Editing a minibinder against Malikia RfaH

A tryptophan on one of the target's helices is the most distinctive residue of this site, with a patch of aromatic and aliphatic side chains on the strands and loops nearby. The target is the transcriptional activator RfaH from Malikia, possibly just one domain of it, and the binder is a 90-residue miniprotein. All structures and binding effects described here are predicted by computation, and none is an experimental result.

Target sequence: MKMSSCPHPVLDALQDSAWYLAYTKPKSEDIGLDNLLKQGFEAWLPKIKAVKSRRRKTEDALFTQEAMFPRYLFFRPAHAEQSISVVRSTLGITSLVRFGHEFAQLPHDKLRQIALWVEQQQERSAAELMGLQPGTAVKVTAGPLAGLDALVRMTAQDRVVVLLQLLGKDHEVAIPYQALACA

Starting binder: MSKKEKKIKKLNKQFDELYKVFKYLKRKFLEENYDEKYYDLINRLVLDFFSGLGEDAGHDGPEKFDYKKFSKKEKEVYDIFSKKYKKIIK

The binder presents its first two helices to the target. Each mutant is built on the incumbent, the best design so far, and compared with it.

1. Leu47 to Ala, in the binder's second helix, is predicted to be severely damaging. The leucine nestles among the target's Leu21, Phe69, Tyr72 and Phe74, whereas the alanine mutant cannot be placed on the target with confidence. A methyl group probably leaves too much of this hydrophobic pocket empty.

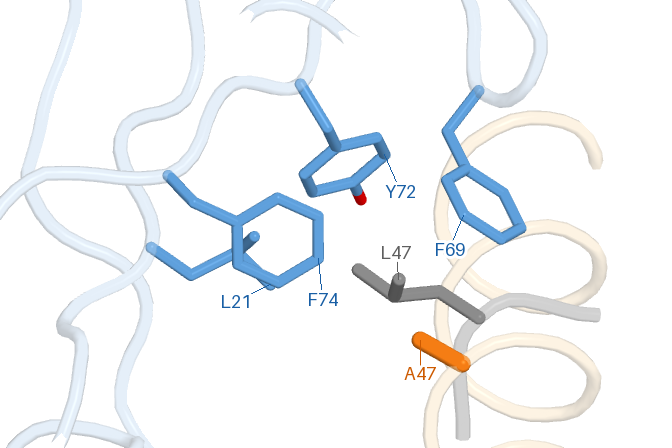
Binder Leu47 to Ala, with the old side chain in gray, the new one in orange, and target Leu21, Phe69, Tyr72 and Phe74 in blue. Each close-up shows one of several predicted models, with close polar atoms joined by dashes; the text goes by what most predictions agree on, which may be fewer bonds.

2. Asp40 to Asn, also in the second helix, is predicted to be tolerated, with no real gain. The aspartate lies against target Tyr23 and hydrogen-bonds to it, while the asparagine only grazes Tyr23 and Tyr72. Nearby, a hydrogen bond to the backbone of target Pro70 passes from binder Asn43 to Tyr39. This polar region seems able to rearrange at little cost, and the incumbent stays.

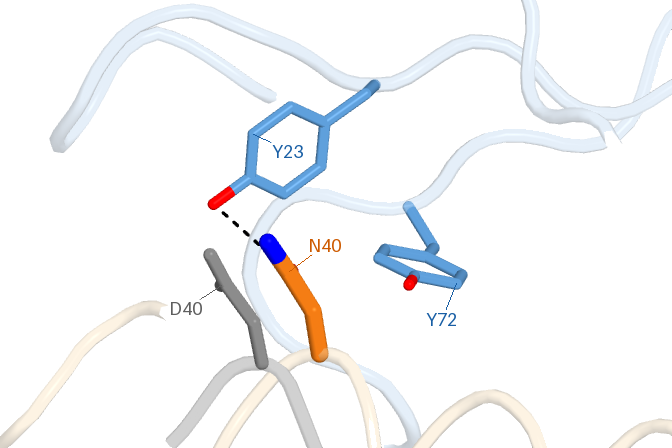
Binder Asp40 to Asn beside target Tyr23 and Tyr72.

3. Together, Leu47 to Lys and Leu53 to Glu are predicted to do heavy damage. No reliable complex emerges. Leu53, in the binder's third helix, has no consistent contact with the target at this stage, so suspicion falls on putting a charge into the hydrophobic pocket around Leu47. The pair does not separate the two effects.

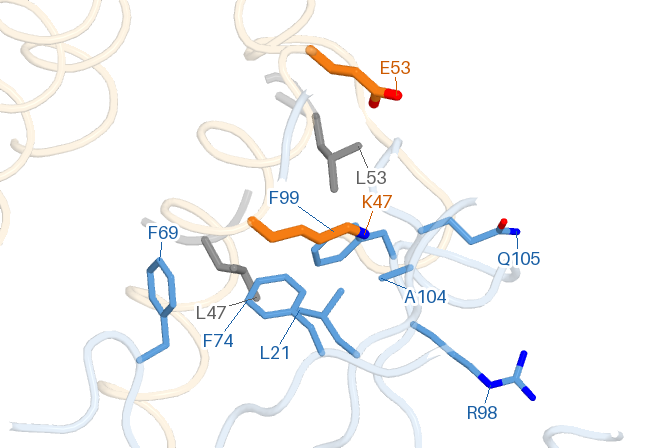
Binder Leu47 to Lys and Leu53 to Glu, overlaid on the incumbent's pose, with target residues including Leu21, Phe69, Phe74 and Phe99.

4. The mutant combining Phe15 to His with Leu53 to Gly carries a change predicted to be plainly damaging. Phe15, in the first helix, covers target Gln113, Ile114 and Trp117. The smaller, more polar histidine keeps only Trp117, and binder Tyr19 loses its hydrogen bond to target Glu66. Neither residue at position 53 engages the target steadily, but glycine could weaken the third helix, so either edit may contribute.

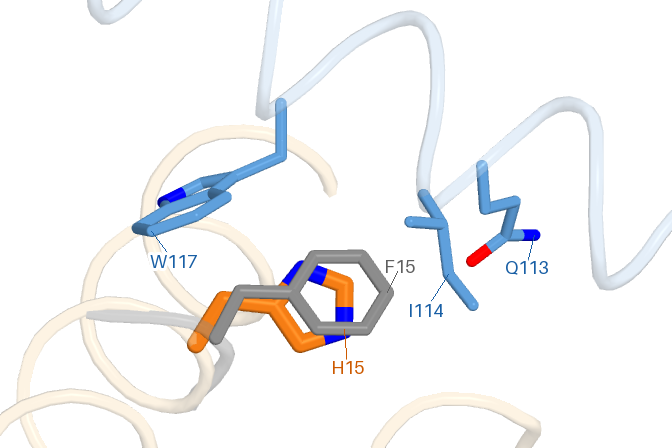
Binder Phe15 to His with target Gln113, Ile114 and Trp117.

5. For Arg27 to Lys, late in the first helix, the prediction is a tolerated, neutral change. The arginine just brushes target Ala181 and Cys182, and the lysine makes no lasting contact. With the charge preserved and so little contact to lose, that is unsurprising. Arg27 stays.

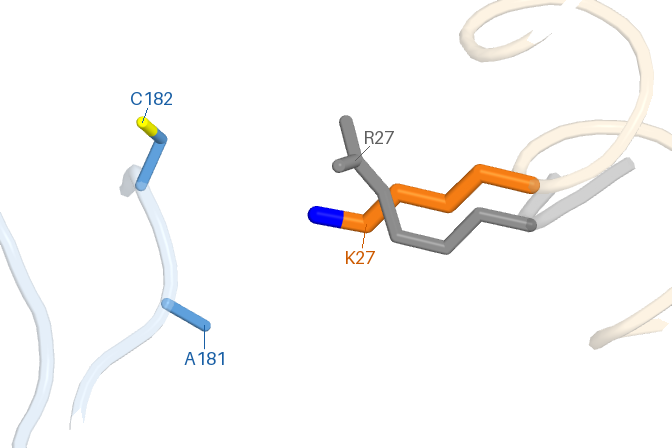
Binder Arg27 to Lys near target Ala181 and Cys182.

6. Asp16 to Val, paired with Asp40 to Thr, is predicted to be very damaging. In the incumbent, Asp16 on the first helix hydrogen-bonds to target Trp117 and forms a salt bridge with Arg124, while Asp40 bonds to target Tyr23. The mutant has no dependable binding position. Valine can make neither of Asp16's interactions, and the earlier tolerance of Asn40 points toward position 16. Still, both new residues are beta-branched and ill suited to helices, so threonine cannot be cleared.

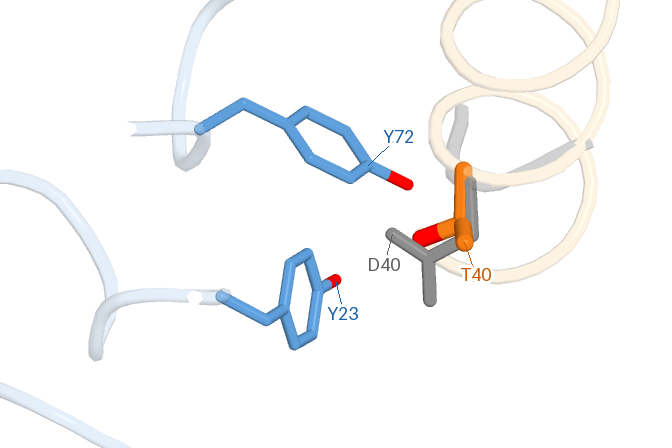
Binder Asp40 to Thr, superposed on the incumbent's pose, with target Tyr23 and Tyr72.

7. With Leu47 to Asn and Phe50 to Arg, the predicted damage is again severe. Phe50 sits one turn along from Leu47 and rests against target Met68, Phe69 and Ile114. With an amide and a charge in place of these two hydrophobic side chains, the binding geometry becomes uncertain. Burying polar groups on this surface is probably costly, though each edit's share is unknown.

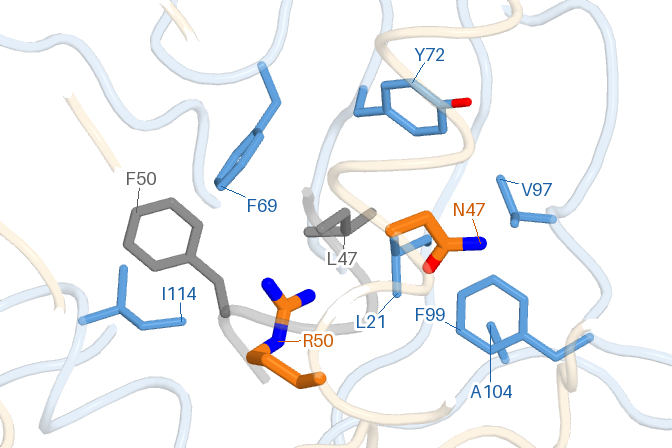
Binder Leu47 to Asn and Phe50 to Arg, overlaid on the incumbent's pose, with target residues including Leu21, Phe69, Tyr72 and Ile114.

8. Asn12 to Phe, in the first helix, is predicted to be clearly advantageous. Asparagine scarcely reaches target Trp117 and Gln120, but the phenyl ring lies against both and adds Leu116. Covering more nonpolar surface around the tryptophan likely explains the gain, which comes even though binder Leu47 slips away from target Tyr72. This mutant becomes the incumbent, and Phe12 is carried forward.

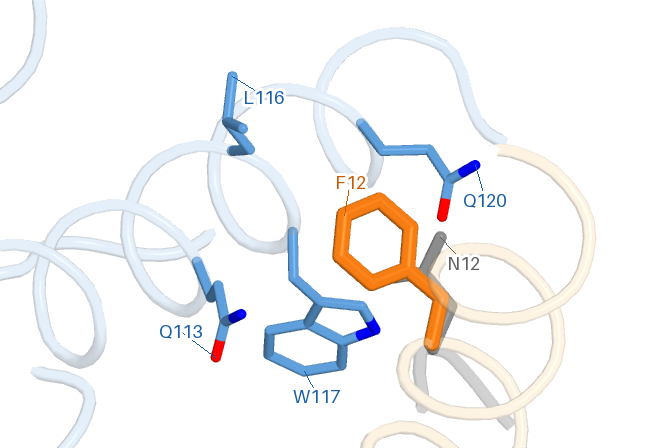
Binder Asn12 to Phe with target Gln113, Leu116, Trp117 and Gln120.

9. Making Leu11 to Ala along with Glu36 to Arg is predicted to be strongly damaging. In the first helix, alanine gives up most of the leucine's contact with target Gln113. In the second, Glu36 forms a salt bridge with target Arg71, whereas the new arginine leans on target Pro26 and brings a positive charge close to Arg71. Binder Asp40 also switches its hydrogen bond from target Tyr72 to Tyr23. Lost packing and charge repulsion are both plausible causes.

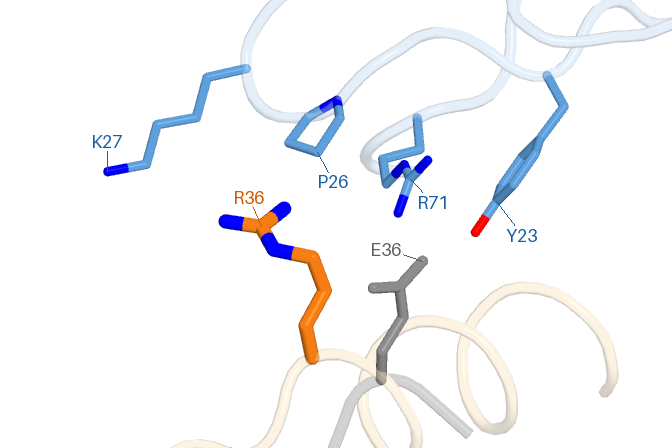
Binder Glu36 to Arg with target Tyr23, Pro26, Lys27 and Arg71.

10. Gly54 to Leu, in the third helix, is predicted to be highly damaging. The glycine has no regular partner on the target. Leucine reaches target Lys110 and Gln113, but binder Ser51 loses touch with target Leu106. The contacts alone do not explain so large a penalty; perhaps the added bulk disturbs how the binder seats.

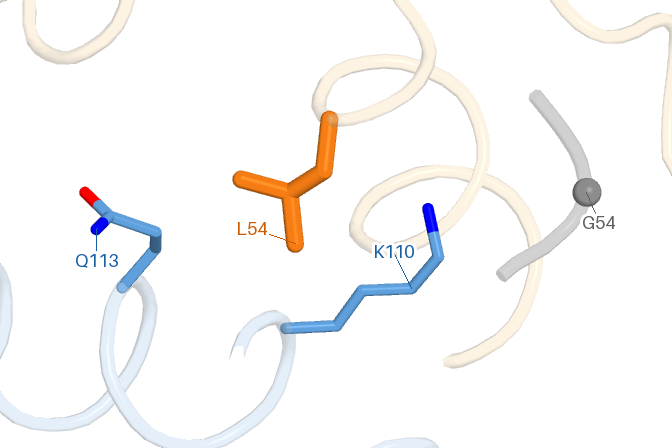
Binder Gly54 to Leu near target Lys110 and Gln113, with the old binder superposed on the new pose.

11. On its own, Leu11 to His is predicted to be distinctly damaging. Histidine keeps the leucine's contact with target Gln113 and even adds a hydrogen bond to it, while binder Phe50 loses contact with target Trp117. The new bond may not repay the loss of a nonpolar side chain next to the binder's aromatic cluster.

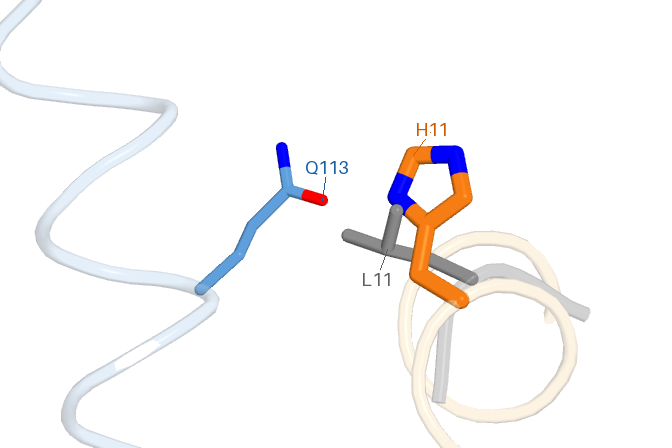
Binder Leu11 to His beside target Gln113.

12. The combination of Glu31 to Tyr and Val46 to Lys is predicted to be plainly advantageous. Position 31, in a loop, stays clear of the target with either residue. In the second helix, Val46 meets only target Phe69, whereas lysine lies along both Met68 and Phe69 and hydrogen-bonds to the Met68 backbone. Binder Leu47 regains target Tyr72 and Arg27 settles against target Ala181, although the Glu36 salt bridge and binder Tyr39's contacts with target Pro70 and Arg71 disappear. The lysine offers the more visible explanation, but neither edit is tested alone. Both pass into the new incumbent.

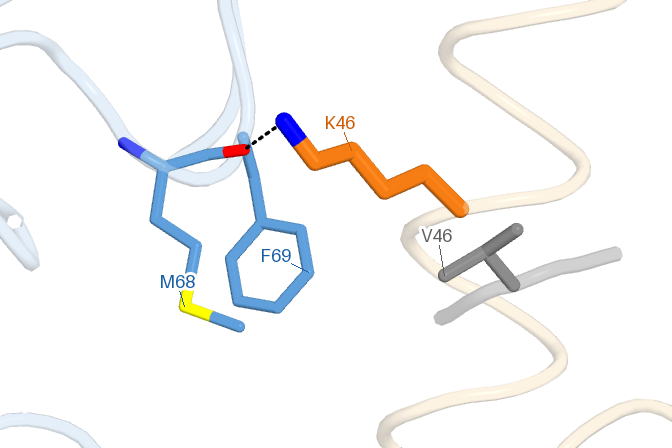
Binder Val46 to Lys with target Met68 and Phe69.

13. Exchanging two side chains, Leu47 to Phe and Phe50 to Leu, is predicted to be clearly damaging. Phe47 meets the same target residues as the leucine, but Leu50 keeps only Met68 and Phe69 and falls short of Trp117. Binder Lys46 also loses target Phe69, and Ser51 loses target Leu106. The composition is unchanged, which suggests that shape matters at one or both positions.

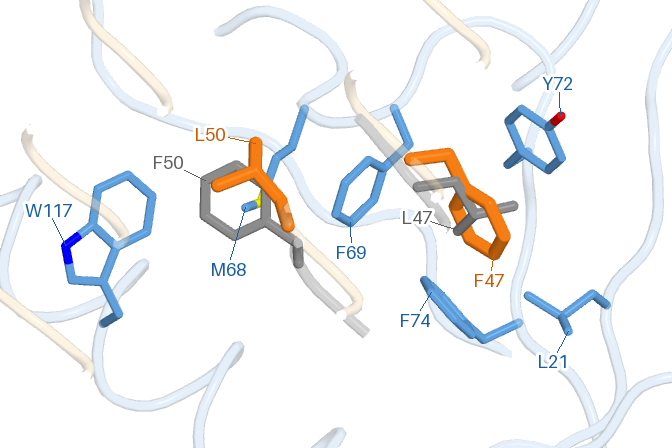
Binder Leu47 to Phe and Phe50 to Leu with target Leu21, Met68, Phe69, Tyr72, Phe74 and Trp117.

14. Tyr19 to Phe, in the first helix, is predicted to be tolerated, leaving matters about where they stand. The ring still rests on target Ile48 and Trp117, while the hydrogen bond to target Glu66 goes with the hydroxyl, and binder Arg27 drifts off target Ala181. That bond apparently adds little. The incumbent keeps Tyr19.

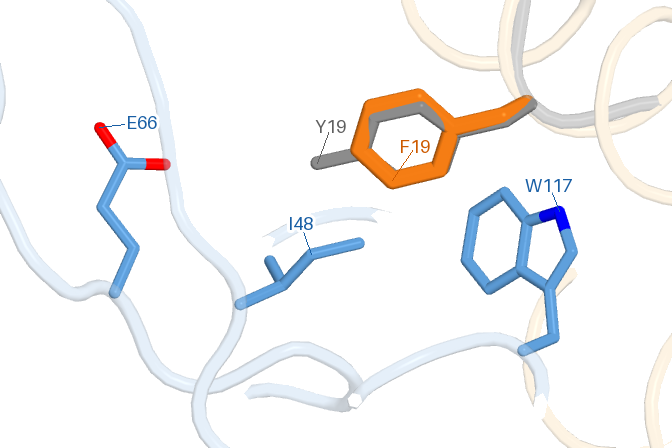
Binder Tyr19 to Phe with target Ile48, Glu66 and Trp117.

15. Little changes with Gly61 to Ser, which is predicted to be tolerated. Neither residue at this binder loop position makes a persistent contact with the target, and the loop seems to have room for a small side chain. The edit is not carried forward.

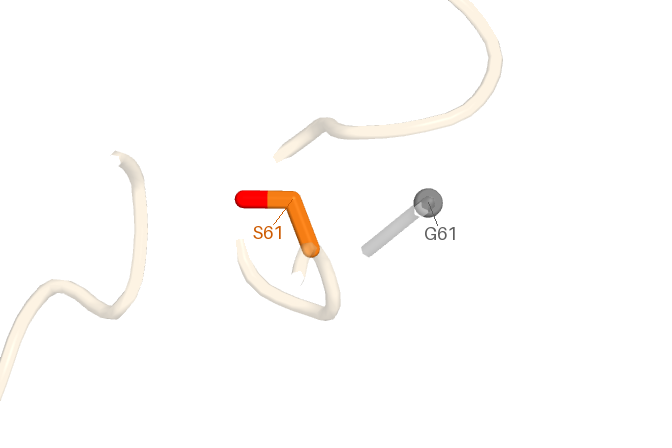
Binder Gly61 to Ser, with no target residue near enough to be drawn.

The best design overall is mutant 12, which carries Asn12 to Phe, Glu31 to Tyr and Val46 to Lys. It is predicted to be far better than the start, and its interface is modelled with confidence.

Final binder: MSKKEKKIKKLFKQFDELYKVFKYLKRKFLYENYDEKYYDLINRLKLDFFSGLGEDAGHDGPEKFDYKKFSKKEKEVYDIFSKKYKKIIK

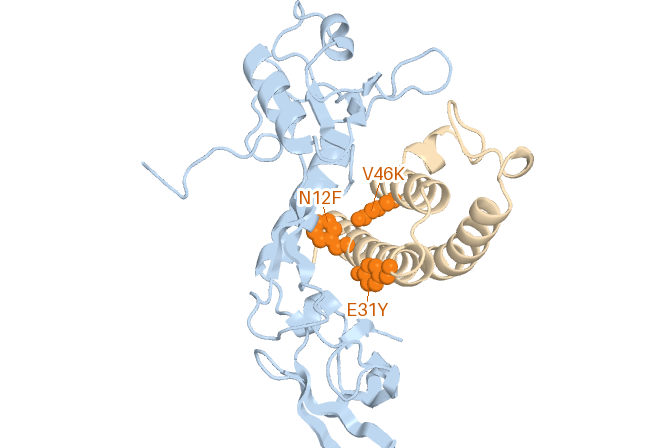
The final complex, with the target in pale blue, the binder in pale orange, and the side chains that differ from the start as orange spheres.

For this target, the predictions favor well-fitted hydrophobic side chains over two neighboring surfaces. The pocket formed by target Leu21, Phe69, Tyr72 and Phe74 suits a leucine at binder position 47, with Phe50 bridging from target Met68 and Phe69 to Trp117. Around that tryptophan, they favor aromatic rings at binder positions 12, 15 and 19, the last either Tyr or Phe, with Leu11 against target Gln113.

At the margins, they support keeping binder Asp16 for target Trp117 and Arg124, and Lys46 for the target's Met68 backbone, though both rest on paired edits. Binder positions 27, 40 and 61 accept the conservative changes tried. The predictions argue against small or polar residues in the hydrophobic core of the interface, against swapping Leu47 and Phe50, against bulk at position 54 and, less certainly, against a positive charge facing target Arg71. An extra contact or hydrogen bond is not in itself enough to improve predicted binding.